# Side-chain replacements in a nanobody against YopX

Target, the YopX protein: MREILFRGKCRKSGRWIYGDLLKHGENDYSIYEEGKAYSIPVREETIGQYIGFKDYDGNRIFEGDIIKVSRKSKCGFGDIYGLVVAEWDSKQRAFVLLPSDDYFDDIRMIAVVNNKYNNPDLYKEVIA

Starting binder, a 123-residue nanobody (VHH): QVQLVETGGGLVQAGGSLRLSCAASGSISSIKAFGWFRQAPGKEREFVATIWRAGGYTYYADSVKGRFTISRDNGKNMVYLQMHSLKPEDTAIYYCAAGRSNPFSDEDRYDYWGQGTQVTVSS

Modelled complex:
Amino acid sequence: MREILFRGKCRKSGRWIYGDLLKHGENDYSIYEEGKAYSIPVREETIGQYIGFKDYDGNRIFEGDIIKVSRKSKCGFGDIYGLVVAEWDSKQRAFVLLPSDDYFDDIRMIAVVNNKYNNPDLYKEVIA
Amino acid sequence: QVQLVETGGGLVQAGGSLRLSCAASGSISSIKAFGWFRQAPGKEREFVATIWRAGGYTYYADSVKGRFTISRDNGKNMVYLQMHSLKPEDTAIYYCAAGRSNPFSDEDRYDYWGQGTQVTVSS
Repeated sequence: MREILFRGKCRKSGRWIYGDLLKHGENDYSIYEEGKAYSIPVREETIGQYIGFKDYDGNRIFEGDIIKVSRKSKCGFGDIYGLVVAEWDSKQRAFVLLPSDDYFDDIRMIAVVNNKYNNPDLYKEVIA
Repeated sequence: QVQLVETGGGLVQAGGSLRLSCAASGSISSIKAFGWFRQAPGKEREFVATIWRAGGYTYYADSVKGRFTISRDNGKNMVYLQMHSLKPEDTAIYYCAAGRSNPFSDEDRYDYWGQGTQVTVSS
């Protein structure tokens, strides 16, 4: 069974909360952390789903993460490194890596380096 | 047009330190990243380090991690490569480059290049 997880920023502290998403009503969401007896209200705009892949250090990759990736050089030697963002694309009904560029067709997901909520300036540069 | 001029190269003993400087001039508002590359005699030019204008992100080749630091000044027209614990294998011509930020290790993404500065590390 594919692992199903969500994250969101705590409304009060801004700390990332990971676990089971609970919808209580319109604009009223909380996340139940694994091993905790209570859920924590989260900021709706920061909610993201685990995309089902981990980086090389075993960190789960979530919607909005900025990820260091690599592919083999077209000339046959060494790796080419770049950054992508994991996003949900409602038109394709799939998680995608942006920018969608021919350079990233055969991609290895090396490391989560940030996310679009913690560093919006880096996010804008990556997707430009 | 963007012009890049490297300075600070020279001869240094193994274990020593050098600081390379790169002065950028011209139409630099379109530049999203600065990088350092190097080319040793008889080898292909290789990526050393990059710094992104947005967010200040830096990335380093594995061979220089922990020994080299790339930085920019407050005026944002100077890029530096501080090199420590230099080894004979660091001997190369070092090039400053400027261009797009992604992919950051692909020299084809750097549209502008300096003339290079020689670094020689003696044993």

The site on YopX includes strand residues Lys68, Val69, Arg71, Asp79 to Leu83 and Val113, helix residues Asp121, Leu122, Glu125 and Val126, and loop residues Pro99, Ile107, Asn119 and Ala128. Numbering runs sequentially along each chain and follows no antibody scheme.

Every structure and binding effect described here is a computed prediction, not a measurement. Each mutant is made from, and compared with, the incumbent, meaning the best design so far. All replacements lie in the nanobody's binding loops, CDR1 to CDR3. The first incumbent is the starting design, which cannot be placed reliably on YopX, so its contacts are unknown.

## Mutant 1: Asn102 to Leu and Pro103 to Leu

What happens when leucines replace a polar asparagine and a rigid proline in CDR3?

Result: The predicted effect is negative. The nanobody's placement stays uncertain, so no contact explains the loss, and the starting design is kept.

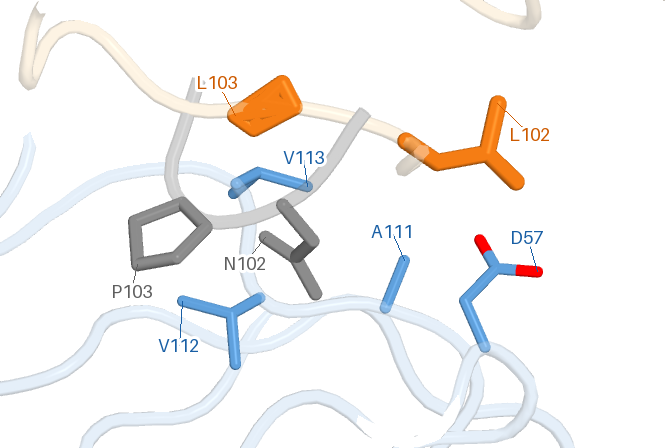
Asn102 to Leu and Pro103 to Leu near target Asp57 and Ala111 to Val113, with the old binder laid onto the new pose (old side chains gray, new ones orange, target residues blue). Throughout, dashed lines are the polar contacts of just the one model drawn; the text follows the consensus of the predictions, so the two can differ.

## Mutant 2: Lys32 to Asn

How does CDR1 respond when a long, positively charged lysine becomes a short, neutral asparagine?

Result: The replacement is predicted to be harmful. Lost reach or charge could matter, but there is no dependable structure to check this against.

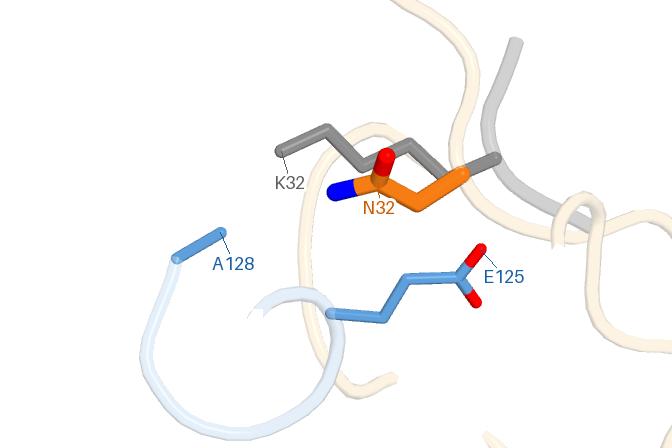
Lys32 to Asn, with target Glu125 and Ala128.

## Mutant 3: Trp52 to Phe

What follows from making this CDR2 aromatic residue smaller?

Result: Phenylalanine is predicted to be damaging. It offers less surface and lacks tryptophan's ring NH, though the unsettled pose leaves the cause open.

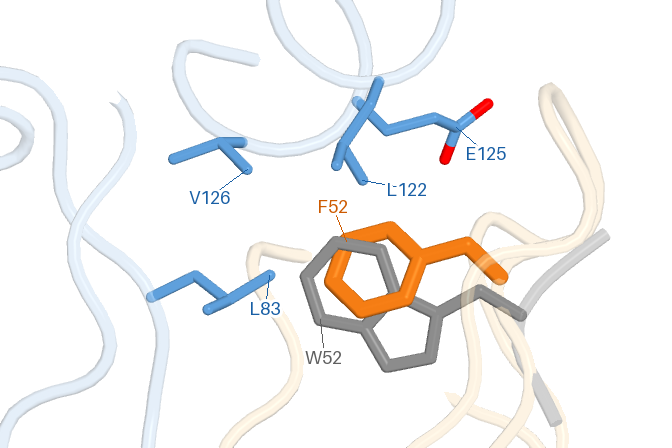
Trp52 to Phe, with target Leu83, Leu122, Glu125 and Val126.

## Mutant 4: Asn102 to Tyr

How does a large aromatic ring compare with a small amide in CDR3?

Result: Tyrosine has a negative predicted effect, and the pose remains doubtful. Both mutants that enlarge Asn102 fare worse, which may mean that the position prefers a small polar residue.

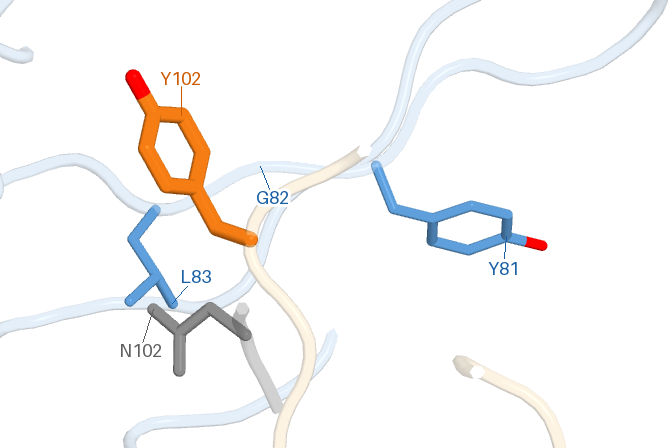
Asn102 to Tyr near target Tyr81, Gly82 and Leu83, with the old binder laid onto the new pose.

## Mutant 5: Phe104 to Trp

What does a larger ring system do at this CDR3 position?

Result: It is predicted to be harmful. No trustworthy contacts are available to say why.

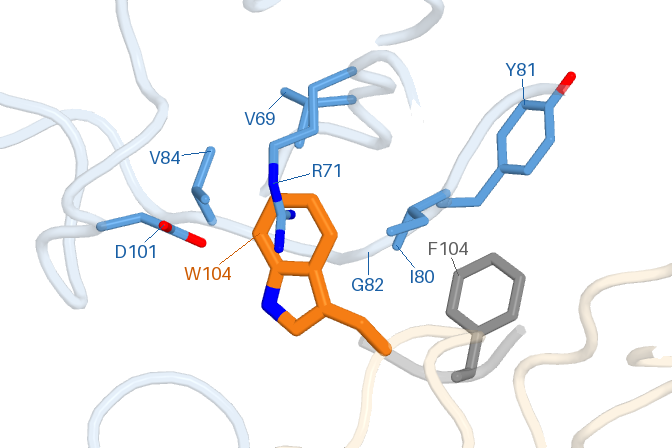
Phe104 to Trp, with target residues including Val69, Arg71, Ile80 and Tyr81.

## Mutant 6: Pro103 to Asp and Phe104 to Leu

What if CDR3 trades its proline for a negative charge and the neighbouring ring for a branched chain?

Result: Together, the replacements are predicted to be damaging. The complex is still poorly defined, and their effects cannot be separated.

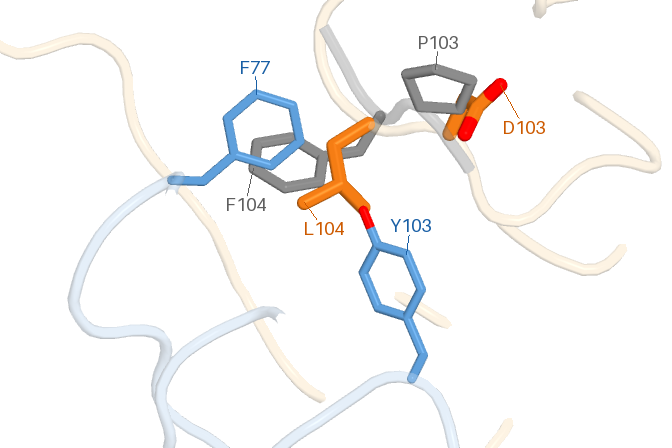
Pro103 to Asp and Phe104 to Leu near target Phe77 and Tyr103, with the old binder laid onto the new pose.

## Mutant 7: Phe104 to Leu

How does the same leucine fare with Pro103 left in place?

Result: The predicted effect is again negative, with no settled pose. Since both tryptophan and leucine fall short, phenylalanine's size and flat shape may suit this position.

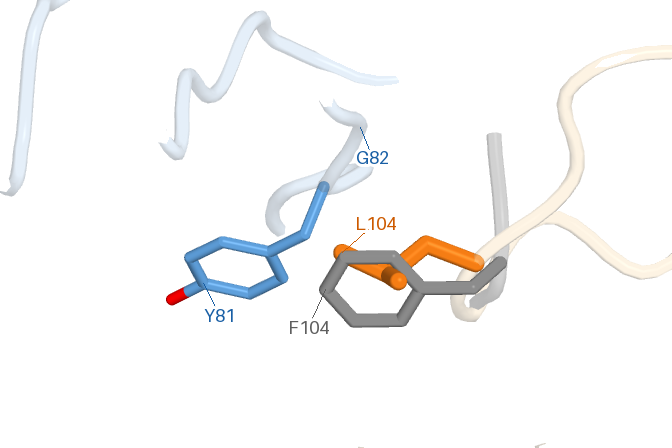
Phe104 to Leu, with target Tyr81 and Gly82.

## Mutant 8: Trp52 to Phe and Tyr57 to Phe

What happens when two CDR2 aromatics both lose their hydrogen-bonding groups?

Result: The pair is predicted to be harmful. The model offers no reliable interface to account for it.

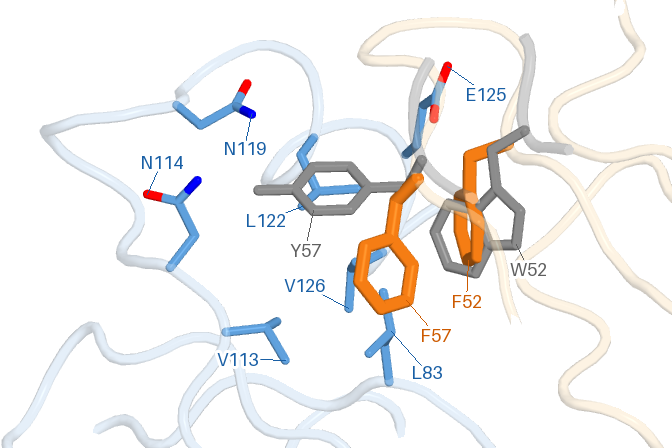
Trp52 to Phe and Tyr57 to Phe, with target residues including Leu83, Val113, Leu122 and Val126.

## Mutant 9: Tyr57 to Leu and Ser105 to Ile

How does the design fare when aliphatic side chains replace hydroxyl-bearing ones in CDR2 and CDR3?

Result: This combination has a negative predicted effect. Its position on YopX is uncertain, and neither replacement can be blamed alone.

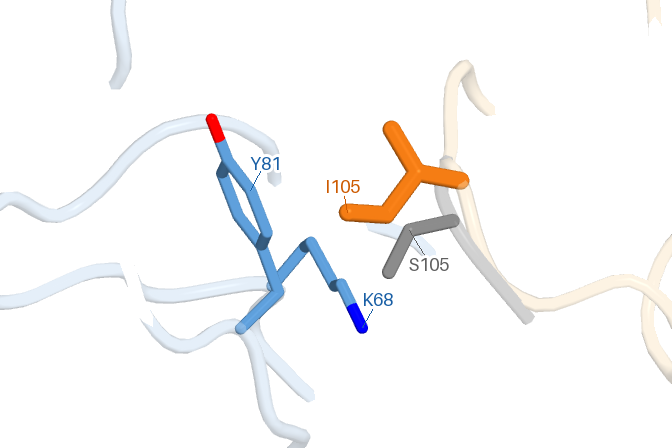
Ser105 to Ile near target Lys68 and Tyr81, with the old binder laid onto the new pose.

## Mutant 10: Gly55 to His

What comes of giving this CDR2 glycine a side chain?

Result: Histidine is predicted to be damaging. Glycine allows backbone angles that other residues resist, and the loop may need them, though no firm pose supports that inference.

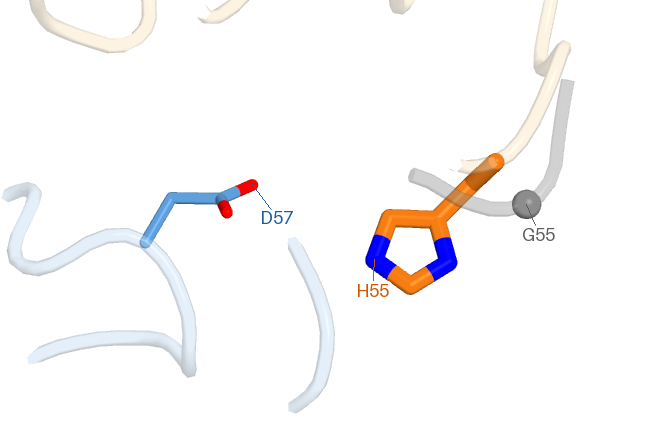
Gly55 to His near target Asp57, with the old binder laid onto the new pose.

## Mutant 11: Tyr57 to Phe

What if the only change is removal of the Tyr57 hydroxyl in CDR2?

Result: The predicted effect is strongly positive, and this mutant becomes the incumbent. The nanobody now takes a well-defined pose, with Phe57 against target Leu83 and Leu122. This hydrophobic patch probably welcomes a plain ring, whereas a hydroxyl would be costly to bury without a partner.

Mutant 8 also carries Phe57 and differs only by Trp52 to Phe, so the benefit appears to depend on keeping the tryptophan.

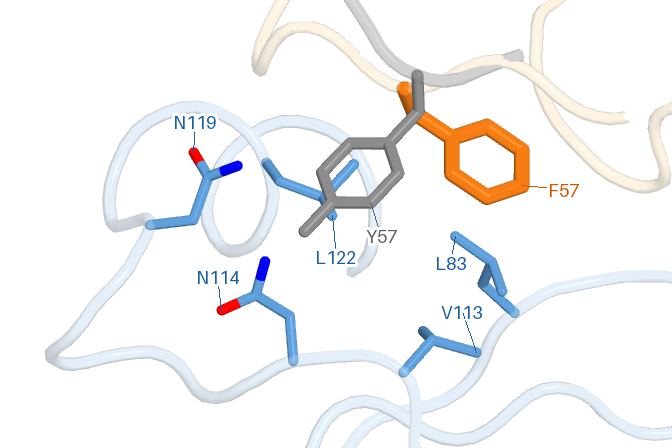
Tyr57 to Phe, with target Leu83, Val113, Asn114, Asn119 and Leu122.

## Mutant 12: Pro103 to Phe

In the new incumbent, Pro103 of CDR3 rests against target Ile80 and the target's own Tyr103. What does phenylalanine do in its place?

Result: It is predicted to be helpful and is carried forward with Phe57. Phe103 keeps the proline's partners and also reaches target Val69, Arg71, Tyr81, Gly82 and Ile107. The ring probably covers strand surface that proline leaves open. The earlier leucine and aspartate here are not clean comparisons, since each comes with a second replacement and without Phe57.

Shifts elsewhere may contribute. Binder Lys32 now touches target Ala128 and hydrogen-bonds to its backbone and that of Val126. Binder Ser101 loses its hydrogen bond and packing with target Glu125, and binder Arg109 leaves target Tyr103.

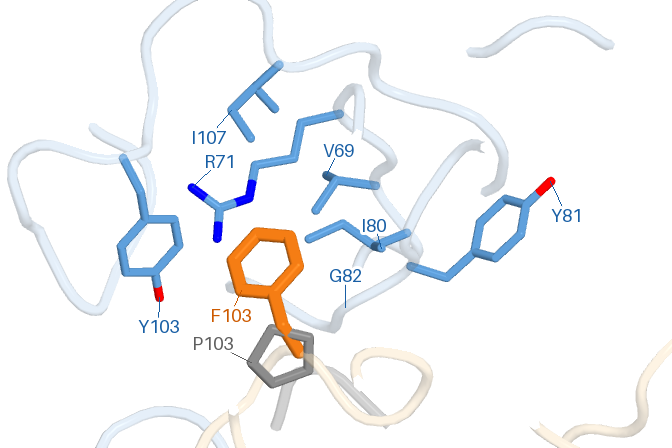
Pro103 to Phe, with target Val69, Arg71, Ile80 to Gly82, Tyr103 and Ile107.

## Mutant 13: Arg53 to Trp and Arg109 to Gln

Arg53 in CDR2 forms a salt bridge with target Glu125, while Arg109 in CDR3 lies near the similarly charged target Arg71. What is the net effect of replacing both?

Result: The pair is predicted to be advantageous, and both replacements join the incumbent. The salt bridge is gone, but the backbone of Trp53 hydrogen-bonds to target Glu125, as the backbones of binder Ala54 and Gly55 now do. Gln109 only grazes target Arg71, and binder Phe103 loses touch with target Ile107.

Relief of charge repulsion and a closer fit of CDR2 around the glutamate are both plausible reasons. No mutant separates the two replacements, so neither can take the credit.

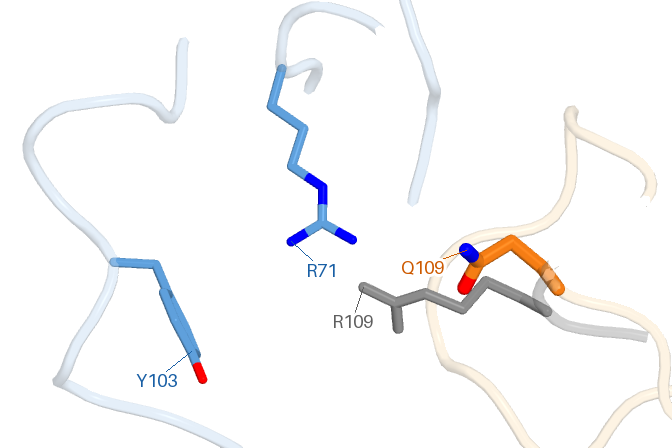
Arg109 to Gln, with target Arg71 and Tyr103.

## Mutant 14: Lys32 to His and Ser105 to Met

Lys32 hydrogen-bonds to the target backbone at Val126 and Ala128 and touches the latter. Ser105 lies against target Tyr81 and hydrogen-bonds to its backbone. How do histidine and methionine compare?

Result: They are predicted to be severely damaging, and the incumbent stays. The nanobody no longer has a reliable placement. Histidine lacks lysine's reach and is usually neutral, while methionine is bulkier than serine and has no hydroxyl. Lost hydrogen bonds at either position could be responsible, which would also fit mutants 2 and 9.

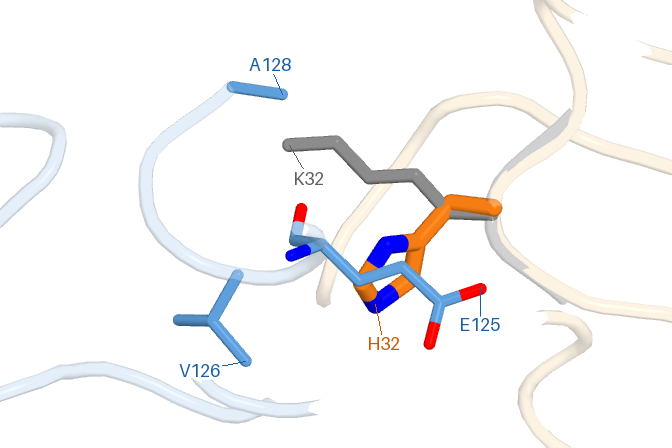
Lys32 to His near target Glu125, Val126 and Ala128, with the mutant laid onto the earlier design's pose.

## Mutant 15: Tyr59 to His

Tyr59 in CDR2 leans on target Lys68 and Tyr81. What changes with a smaller, more polar ring?

Result: Histidine is predicted to be tolerated, with no clear gain, so Tyr59 is kept. His59 retains both partners and adds a hydrogen bond to target Lys68. That bond may merely offset the smaller surface or replace bonds to water.

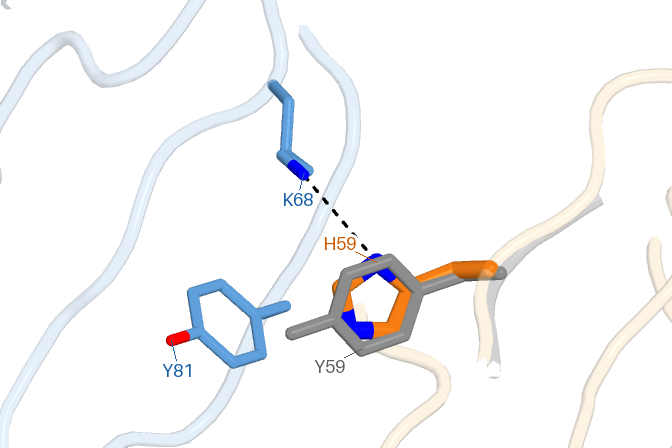
Tyr59 to His, with target Lys68 and Tyr81.

## Mutant 16: Ala54 to Ser

Ala54 in CDR2 touches target Glu125 and offers it a backbone hydrogen bond. What does adding a hydroxyl do?

Result: The predicted effect is about neutral, and the incumbent keeps alanine. Ser54 makes the same contacts, probably because either small residue can present its backbone in the same way.

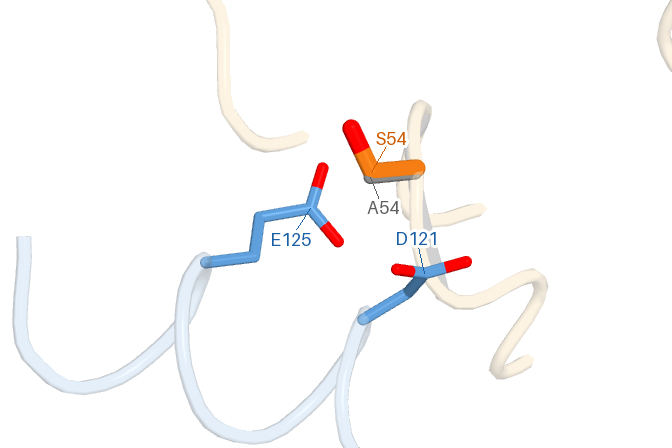
Ala54 to Ser, with target Asp121 and Glu125.

## Mutant 17: Phe57 to Asn and Phe104 to Gln

Phe57 now sits against target Leu83, Val113 and Leu122. Phe104 lies along target Tyr81, Gly82 and Leu83, with a main-chain hydrogen bond to the Tyr81 backbone. What happens when both rings become amides?

Result: The predicted effect is strongly negative, and the mutant is set aside. Its pose becomes uncertain. Polar amides probably cover this largely hydrophobic surface poorly, although each replacement's share of the loss is unknown.

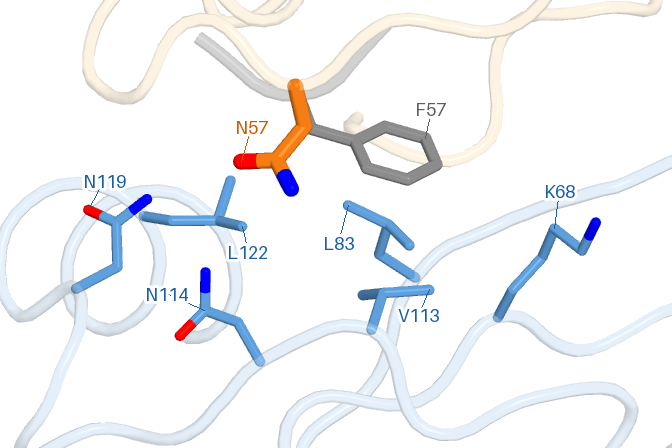
Phe57 to Asn near target residues including Leu83, Val113 and Leu122, with the mutant laid onto the earlier design's pose.

## The final design

The best design overall is mutant 13, which carries Arg53 to Trp, Tyr57 to Phe, Pro103 to Phe and Arg109 to Gln. Their combined predicted effect relative to the start is strongly positive, and the interface is modelled with confidence.

Final sequence: QVQLVETGGGLVQAGGSLRLSCAASGSISSIKAFGWFRQAPGKEREFVATIWWAGGFTYYADSVKGRFTISRDNGKNMVYLQMHSLKPEDTAIYYCAAGRSNFFSDEDQYDYWGQGTQVTVSS

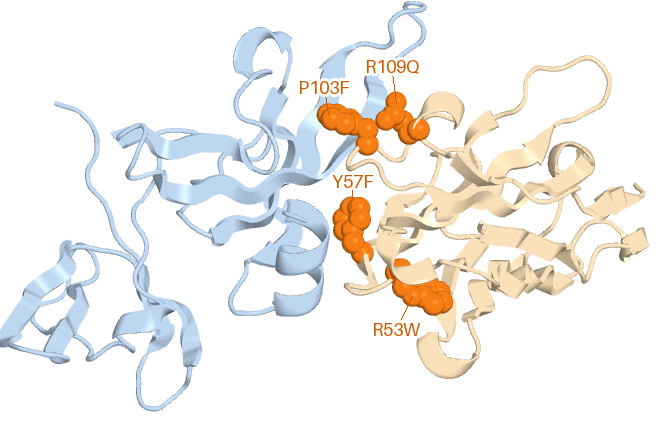
The whole final complex, with YopX pale blue, the nanobody pale orange and the side chains that differ from the start as orange spheres.

## What YopX wants from a binder

The predictions favor aromatic cover for the hydrophobic patch formed by target Leu83, Val113, Leu122 and Val126. CDR2 supplies it with tryptophan at 52 and phenylalanine at 57. In CDR3, phenylalanines at 103 and 104 cover the target strand from Ile80 to Leu83.

The favored hydrogen bonds largely involve backbone. Binder Asn102 and Phe104 pair with the main chain of that strand, while the small polar Asn102 and Ser105 and the long Lys32 bond to target backbone through their side chains. The backbone of binder residues 53 to 55 holds target Glu125, with glycine preferred at 55. Tryptophan at 53 and neutral glutamine at 109, near target Arg71, are supported only as a pair. There is some freedom at binder positions 54 (alanine or serine) and 59 (tyrosine or histidine).

The predictions argue against shrinking Trp52, restoring the hydroxyl at 57, resizing Phe104, or making 57 and 104 polar together. They also disfavor shortening Lys32 and enlarging Gly55 or Asn102. Bulky hydrophobic residues at 105 look risky too, though that evidence comes only from paired replacements.